# Design review: a minibinder for the ATP synthase epsilon chain

The target is the ATP synthase epsilon chain from Dadabacteria bacterium.

Target sequence: MTEISTLAEKLRLKIITPEKLVFDGEVEELVAPGQMGEFGVLPGHVPFLSVLFPGRLRFRTEESGENTLIIHGGLADVKDDTISILTDQSENPEEVDVSAAKKDAEAFQKELDELQDAEPSQREELDKKLRIARARAGE

Starting binder sequence: DDADYIEEFKDFARGMYRRLKRRLRILQSMSGSDDDEKEAAERELREMMDFARPMYKRVEDRDGDEDDDPDDDPDIFFIDDD

Co-folded model of the target and the binder:
Amino acid sequence: MTEISTLAEKLRLKIITPEKLVFDGEVEELVAPGQMGEFGVLPGHVPFLSVLFPGRLRFRTEESGENTLIIHGGLADVKDDTISILTDQSENPEEVDVSAAKKDAEAFQKELDELQDAEPSQREELDKKLRIARARAGE
Amino acid sequence: DDADYIEEFKDFARGMYRRLKRRLRILQSMSGSDDDEKEAAERELREMMDFARPMYKRVEDRDGDEDDDPDDDPDIFFIDDD
């Protein structure tokens, strides 16, 4: 009997937002922006759940080679050679204004530097905006 | 078309939430753990659940549908024995 696991030298990647399905297909590998930096997923990866920080999500397909998406944070659920990513929003790097993103990152960094430590929720929100701007800028 | 996507998203978000909830229950049932380390792990799991819940709940509020009857309550395995 032929089983999917014996044929799965590929991962199934599904990236979903509240507004749309961003990607659903087979990939050879995925690199995702985790809390402690980028982490990779290959076929046969053990099950796990992880927070994704705003950043660049990269994956390779047989058909189109390397693909990159900007995500605004999320969760990754890896199980049974399937990667499920739930994210608030994703963006195509080719459609963003890199120059504007660099200026945004500078402004958000300045705001974060001026924010007092007594405002943790504001700090978290600014940090997210900064990470998004840096992801857009290619940083 | 949109209705199909909403159902798929709801299932997707619910599945992630269920896995997080299951891990939290397993962690809470462990009796030999360091209390500080266990508390930190619980905090991290709750933060992930807090991220997922609005996405799952937003879809529920939008549809007004309360079909969140999980099938995982009787026995919770954390990839079990490992």

All structures and changes in binding described here are computed predictions, not laboratory measurements.

## 1. Binder positions 12 and 44

Tyrosine in place of Phe12, with threonine in place of Glu44, is predicted to impair binding relative to the starting design, which remains the reference. Binder Phe12 lies against target Lys14, Ile16, Ser84, Ile85 and Leu86, while binder Glu44 has no lasting contact. The mutant cannot be placed reliably, so its contacts offer no explanation.

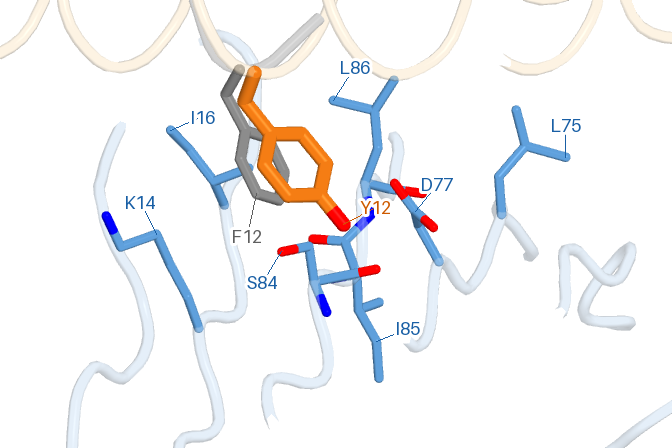
Tyrosine in place of Phe12, overlaid on the reference pose near target Lys14, Ile16 and Leu86, with the old side chain gray, the new one orange and target residues blue. Each close-up shows one of several predicted models, with close polar atoms joined by dashes; the discussion ignores those that don't recur across predictions.

## 2. Binder positions 16 and 58

Leucine in place of Met16 and lysine in place of Arg58 leave computed binding about level, and neither is kept. The methionine reaches target Leu75, Asp77, Ser84 and Leu86, whereas the leucine meets target Leu49 and Leu75. The lysine trades contact with target Pro18 for a salt bridge to target Asp88. Gains and losses may cancel.

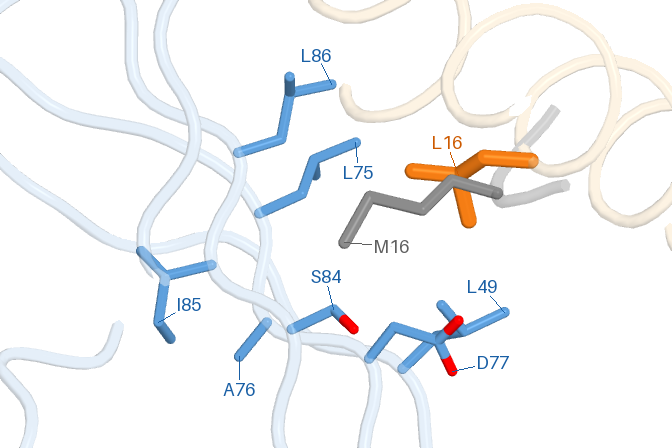
Leucine in place of Met16, near target Leu49, Leu75, Asp77 and Leu86.

## 3. Binder positions 9 and 66

With leucine in place of Phe9 and threonine in place of Glu66, predicted affinity is lower. Binder Phe9 covers target Ile16, Thr17, Pro18 and Leu86; binder Glu66 sits in a loop without steady contact. The mutant's placement is uncertain, but leucine may be too small for this largely nonpolar patch.

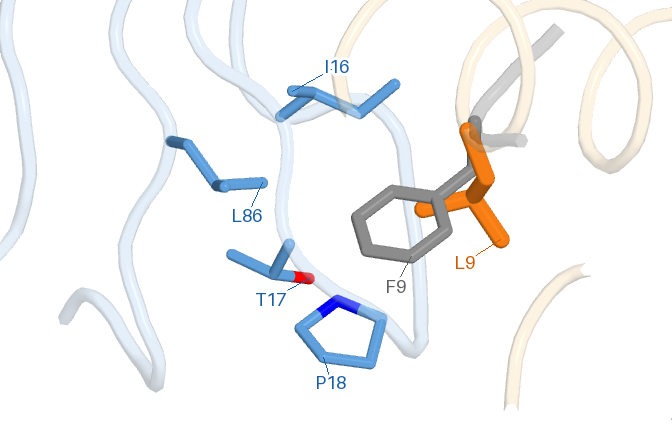
Leucine in place of Phe9, overlaid on the reference pose near target Ile16, Thr17, Pro18 and Leu86.

## 4. Binder positions 48 and 52

The mutant with leucine in place of Met48 and histidine in place of Ala52 comes out behind in the prediction. On the binder's second helix, Met48 rests on target Val51 and Leu75, and binder Ala52 grazes target Leu75 and Leu86. No dependable pose emerges. A bulky, polar histidine may crowd those leucines, or methionine's reach may be missed.

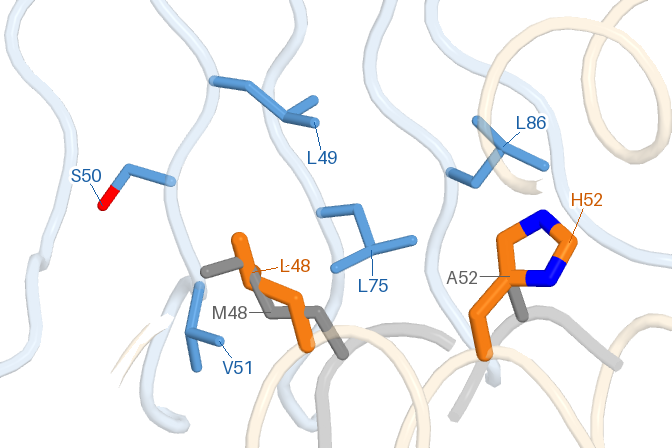
Leucine in place of Met48 and histidine in place of Ala52, near target Val51, Leu75 and Leu86.

## 5. Binder positions 9 and 23

Given leucine in place of Phe9 and lysine in place of Arg23, computed binding goes down. Binder Arg23 leans on target Leu49 in the reference, and the mutant's contacts are unresolved. Lysine preserves the charge, so the lost ring, shared with mutant 3, is the likelier cause.

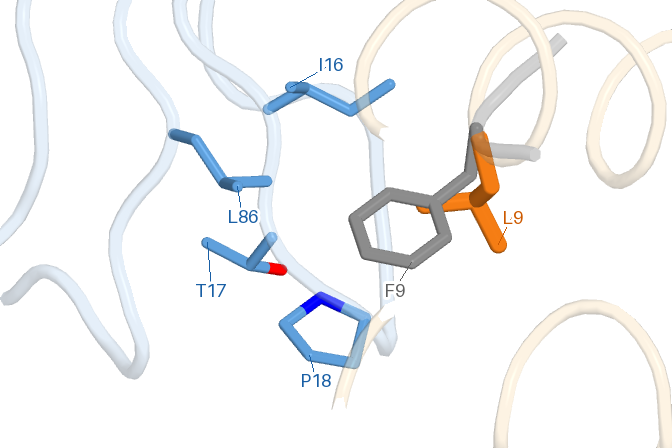
Leucine in place of Phe9, superimposed on the reference pose beside target Ile16, Pro18 and Leu86.

## 6. Binder positions 9 and 12

Combining leucine in place of Phe9 with tyrosine in place of Phe12 is predicted to impair binding. Both original rings project from the first helix onto target Ile16 and Leu86. Altering them together may loosen this hydrophobic cluster, though there is no trustworthy pose to confirm it.

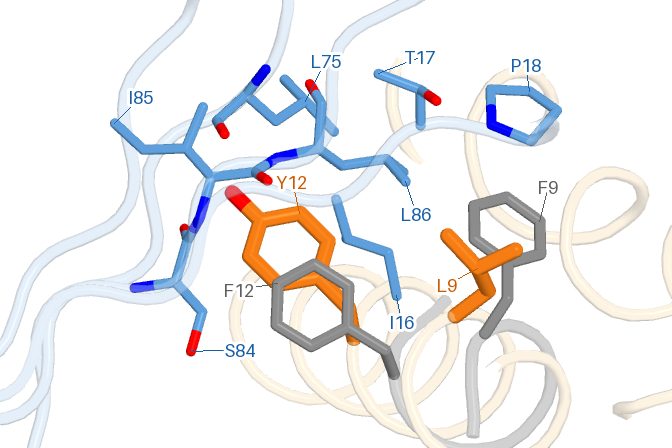
Tyrosine in place of Phe12 and leucine in place of Phe9, overlaid on the reference pose near target Ile16, Pro18 and Leu86.

## 7. Binder positions 12 and 54

With tyrosine in place of Phe12 and aspartate in place of Pro54, predicted affinity is far higher, and this mutant becomes the reference. The tyrosine stays against target Lys14, Ile16 and Ser84 and adds a hydrogen bond to that lysine. Binder Val59 now reaches target Pro18.

Binder position 54 has no steady contact before or after, but removing a proline may let the second helix form more regularly. Since the same tyrosine appears in mutants 1 and 6, the gain plausibly depends on the aspartate or on the pairing.

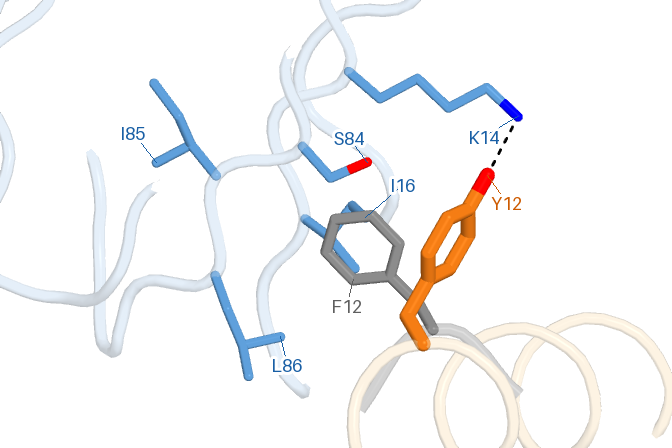
Tyrosine in place of Phe12, near target Lys14, Ile16 and Ser84.

## 8. Binder positions 51 and 58

Tyrosine in place of both Phe51 and Arg58 sends computed binding sharply down. Binder Phe51 sits on target Gly74, Leu75 and Leu86, while binder Arg58 touches target Pro18 and pairs with target Asp88. The mutant has no credible placement. Burying a hydroxyl on a nonpolar surface could be costly, as could losing the salt bridge.

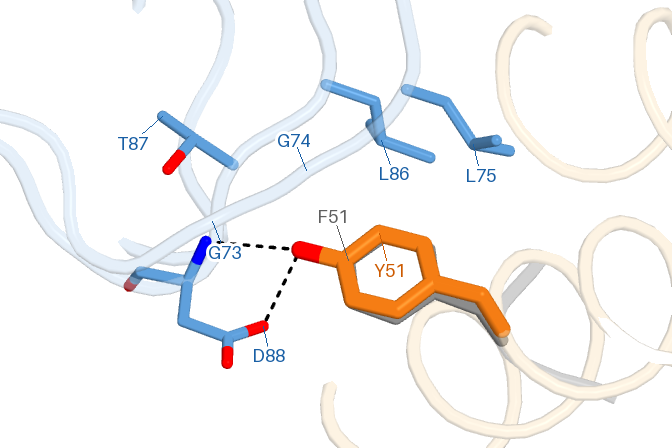
Tyrosine in place of Phe51, near target Gly74, Leu75, Leu86 and Asp88.

## 9. Binder positions 16 and 55

Leucine in place of Met16 and phenylalanine in place of Met55 are predicted to improve binding, and both enter the reference. Binder position 55 keeps target Pro18 and Leu86 but exchanges target Thr87 and Asp88 for Ile16 and Thr17. The new leucine touches only target Leu49. Elsewhere, binder Phe9 gains target Lys20 and Leu21, binder Tyr12 hydrogen-bonds to target Asp77, and binder Tyr5 loses some bonds to the target backbone.

The leucine also appears in the neutral mutant 2, which suggests, without isolating it, that the new ring helps by filling a hydrophobic patch.

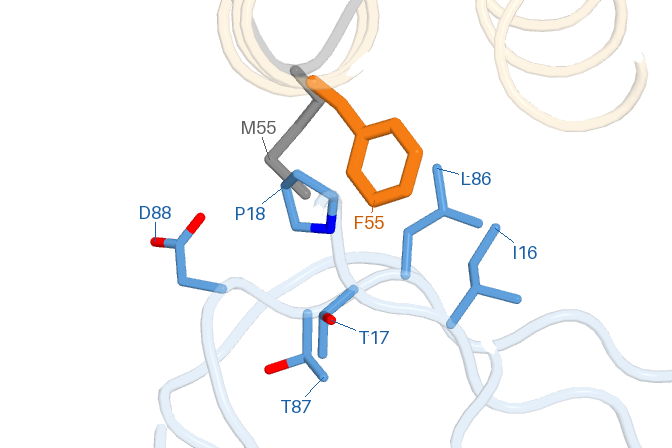
Phenylalanine in place of Met55, near target Ile16, Thr17, Pro18 and Leu86.

## 10. Binder positions 20, 62 and 76

A mutant carrying isoleucine in place of Leu20, asparagine in place of Arg62 and lysine in place of Ile76 comes out ahead in the prediction and becomes the reference. The asparagine hydrogen-bonds to the target backbone at Pro18, where the arginine used Glu19. Binder Tyr5 gains backbone bonds to both of those target residues.

The new isoleucine only brushes target Leu49 and Leu75, the lysine has no steady contact, and binder Glu8 loses its salt bridge to target Lys14. A closer fit along the target loop may outweigh the losses, but no single change can be credited.

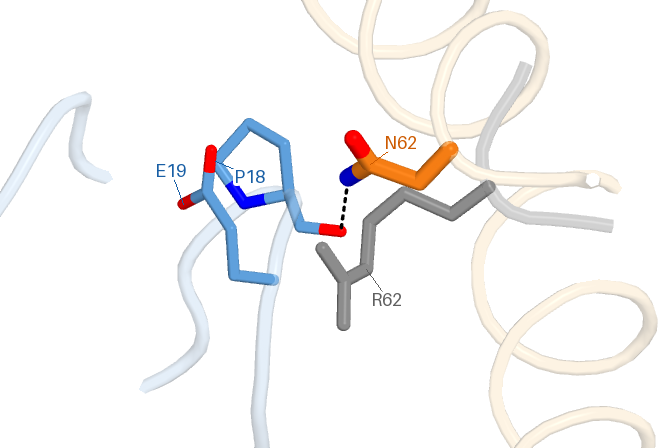
Asparagine in place of Arg62, near target Pro18 and Glu19.

## 11. Binder positions 13, 52 and 69

Leucine in place of Ala13, valine in place of Ala52 and glutamate in place of Asp69 leave predicted affinity essentially unchanged, so the reference stands. None of the original residues holds a target contact. The leucine just reaches target Leu86, the valine skims target Leu75, and the glutamate stays clear. Binder Phe9 and Phe55 gain some packing, perhaps offset by binder Tyr5 losing its backbone bonds.

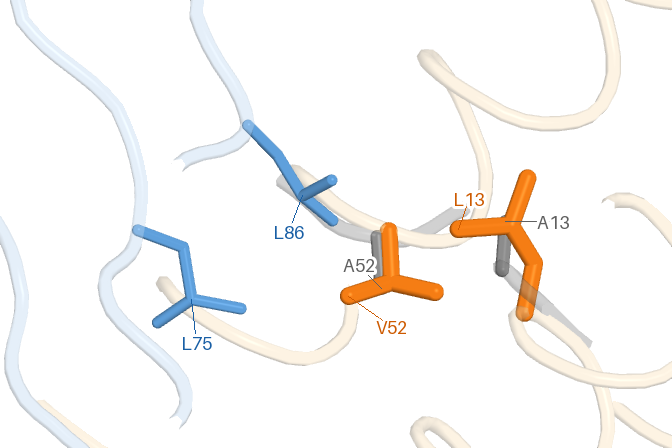
Valine in place of Ala52 and leucine in place of Ala13, near target Leu75 and Leu86.

## 12. Binder positions 44 and 45

With threonine in place of Glu44 and phenylalanine in place of Leu45, computed binding goes down. The glutamate rests against target Val51, whereas the shorter threonine hardly reaches target Val51 and Gln35. Binder position 45 has no lasting contact either way. The cost may come from thinner packing at the interface or from the ring disturbing the binder itself.

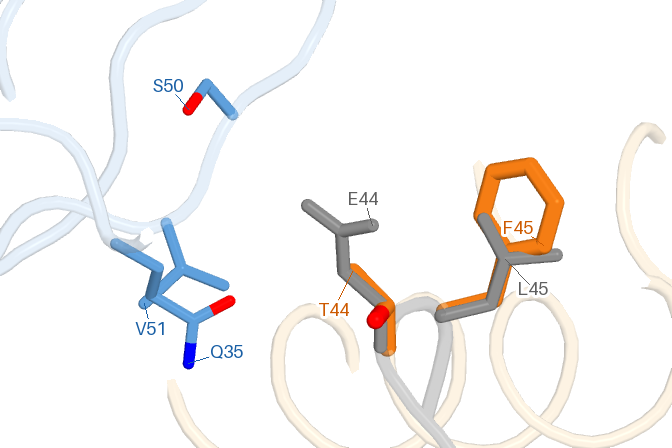
Threonine in place of Glu44 and phenylalanine in place of Leu45, near target Gln35, Ser50 and Val51.

## 13. Binder positions 9, 44 and 58

Leucine in place of Phe9, threonine in place of Glu44 and lysine in place of Arg58 together lower predicted affinity. The leucine retains target Ile16 but loses target Lys20 and Leu21, toward which binder Tyr5 shifts its backbone bonds. The threonine again makes only glancing contact, and the lysine keeps the salt bridge to target Asp88. Reduced packing at binder positions 9 and 44 is a plausible cause.

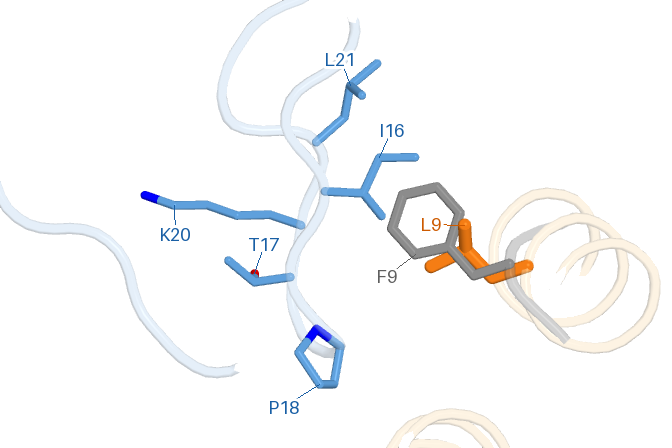
Leucine in place of Phe9, near target Ile16, Lys20 and Leu21.

## 14. Binder positions 58 and 75

Lysine in place of Arg58, with glutamine in place of Asp75, comes out about even in the prediction and is not carried forward. The lysine gives up arginine's hydrogen bond to the backbone of target Asp88 but preserves the salt bridge and the contact with target Pro18, which appears sufficient. Binder position 75, on the third helix, has no steady target contact in either form.

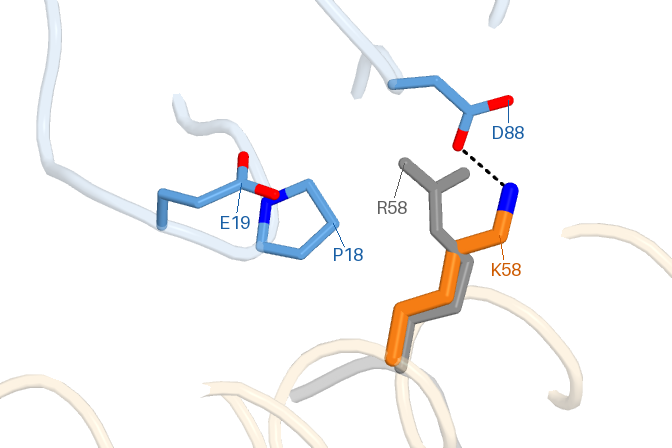
Lysine in place of Arg58, near target Pro18, Glu19 and Asp88.

## 15. Binder positions 7 and 58

With arginine in place of Glu7 and lysine in place of Arg58, computed binding holds roughly steady, and the reference is retained. The lysine again pairs with target Asp88. Neither side chain at binder position 7 engages the target, which probably explains why reversing the charge is tolerated.

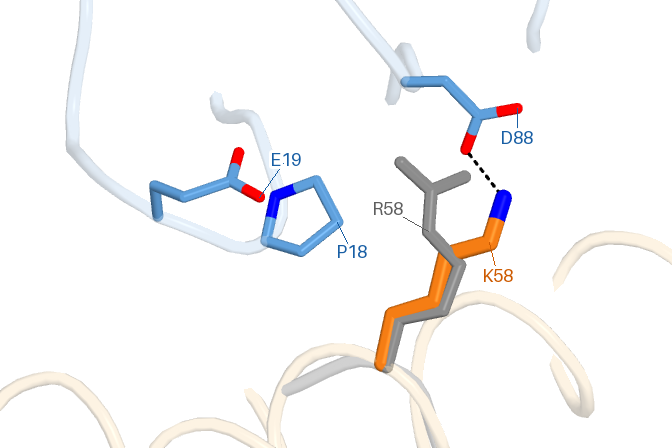
Lysine in place of Arg58, with target Pro18, Glu19 and Asp88 alongside.

## 16. Binder positions 12 and 59

Asparagine in place of Tyr12 and tyrosine in place of Val59 are predicted to impair binding severely. In the reference, binder Tyr12 hydrogen-bonds to target Asp77 and lies on target Ser84 and Leu86, while binder Val59 meets target Pro18. The mutant cannot be positioned with confidence. Asparagine may be too short to replace the ring, and tyrosine too large for the valine's space.

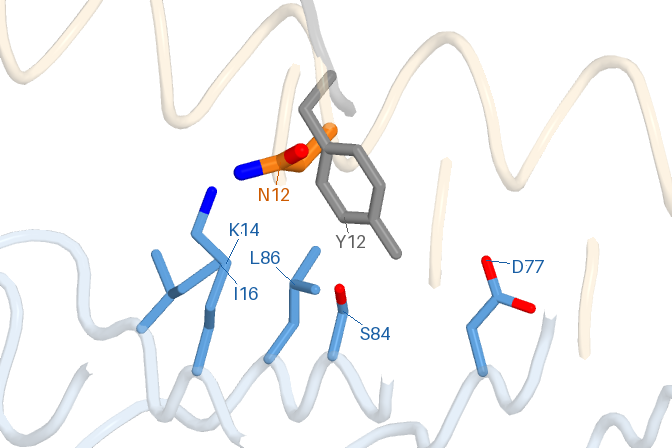
Asparagine in place of Tyr12, near target Asp77, Ser84 and Leu86.

## The final design and what the target favors

Mutant 10 is the best design, with predicted affinity far higher than at the start and an interface modelled with moderate confidence. Its changed residues are Tyr12, Leu16, Ile20, Asp54, Phe55, Asn62 and Lys76.

Final binder sequence: DDADYIEEFKDYARGLYRRIKRRLRILQSMSGSDDDEKEAAERELREMMDFARDFYKRVEDNDGDEDDDPDDDPDKFFIDDD

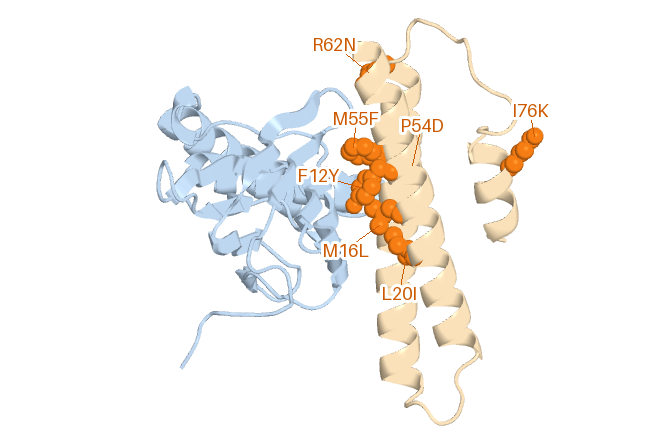
The final complex, with the target pale blue, the binder pale orange and side chains that differ from the start as orange spheres.

The predictions favor two helices laying aromatic rings across the target's strands at Ile16, Leu75 and Leu86. On the binder, that means phenylalanine at 9, 51 and 55, and tyrosine at 12 when accompanied by aspartate in place of Pro54. The long side chains of binder Met48 and Glu44 extend the packing to target Val51, and compact binder Val59 fits against target Pro18.

Around this core, the favored design is polar. Binder Tyr5 and Asn62 hydrogen-bond to the backbone of the target's Pro18–Glu19 loop, binder Arg19 pairs with target Asp77, and either arginine or lysine at binder position 58 serves target Asp88. Binder positions 7, 69 and 75 appear tolerant.

The predictions disfavor binders carrying Leu9, Asn12, Thr44, Phe45, Leu48, His52, or tyrosine at 51, 58 or 59, although each was tried only alongside other changes. Overall, they favor keeping the rings that cover the hydrophobic strands and a positive charge opposite target Asp88.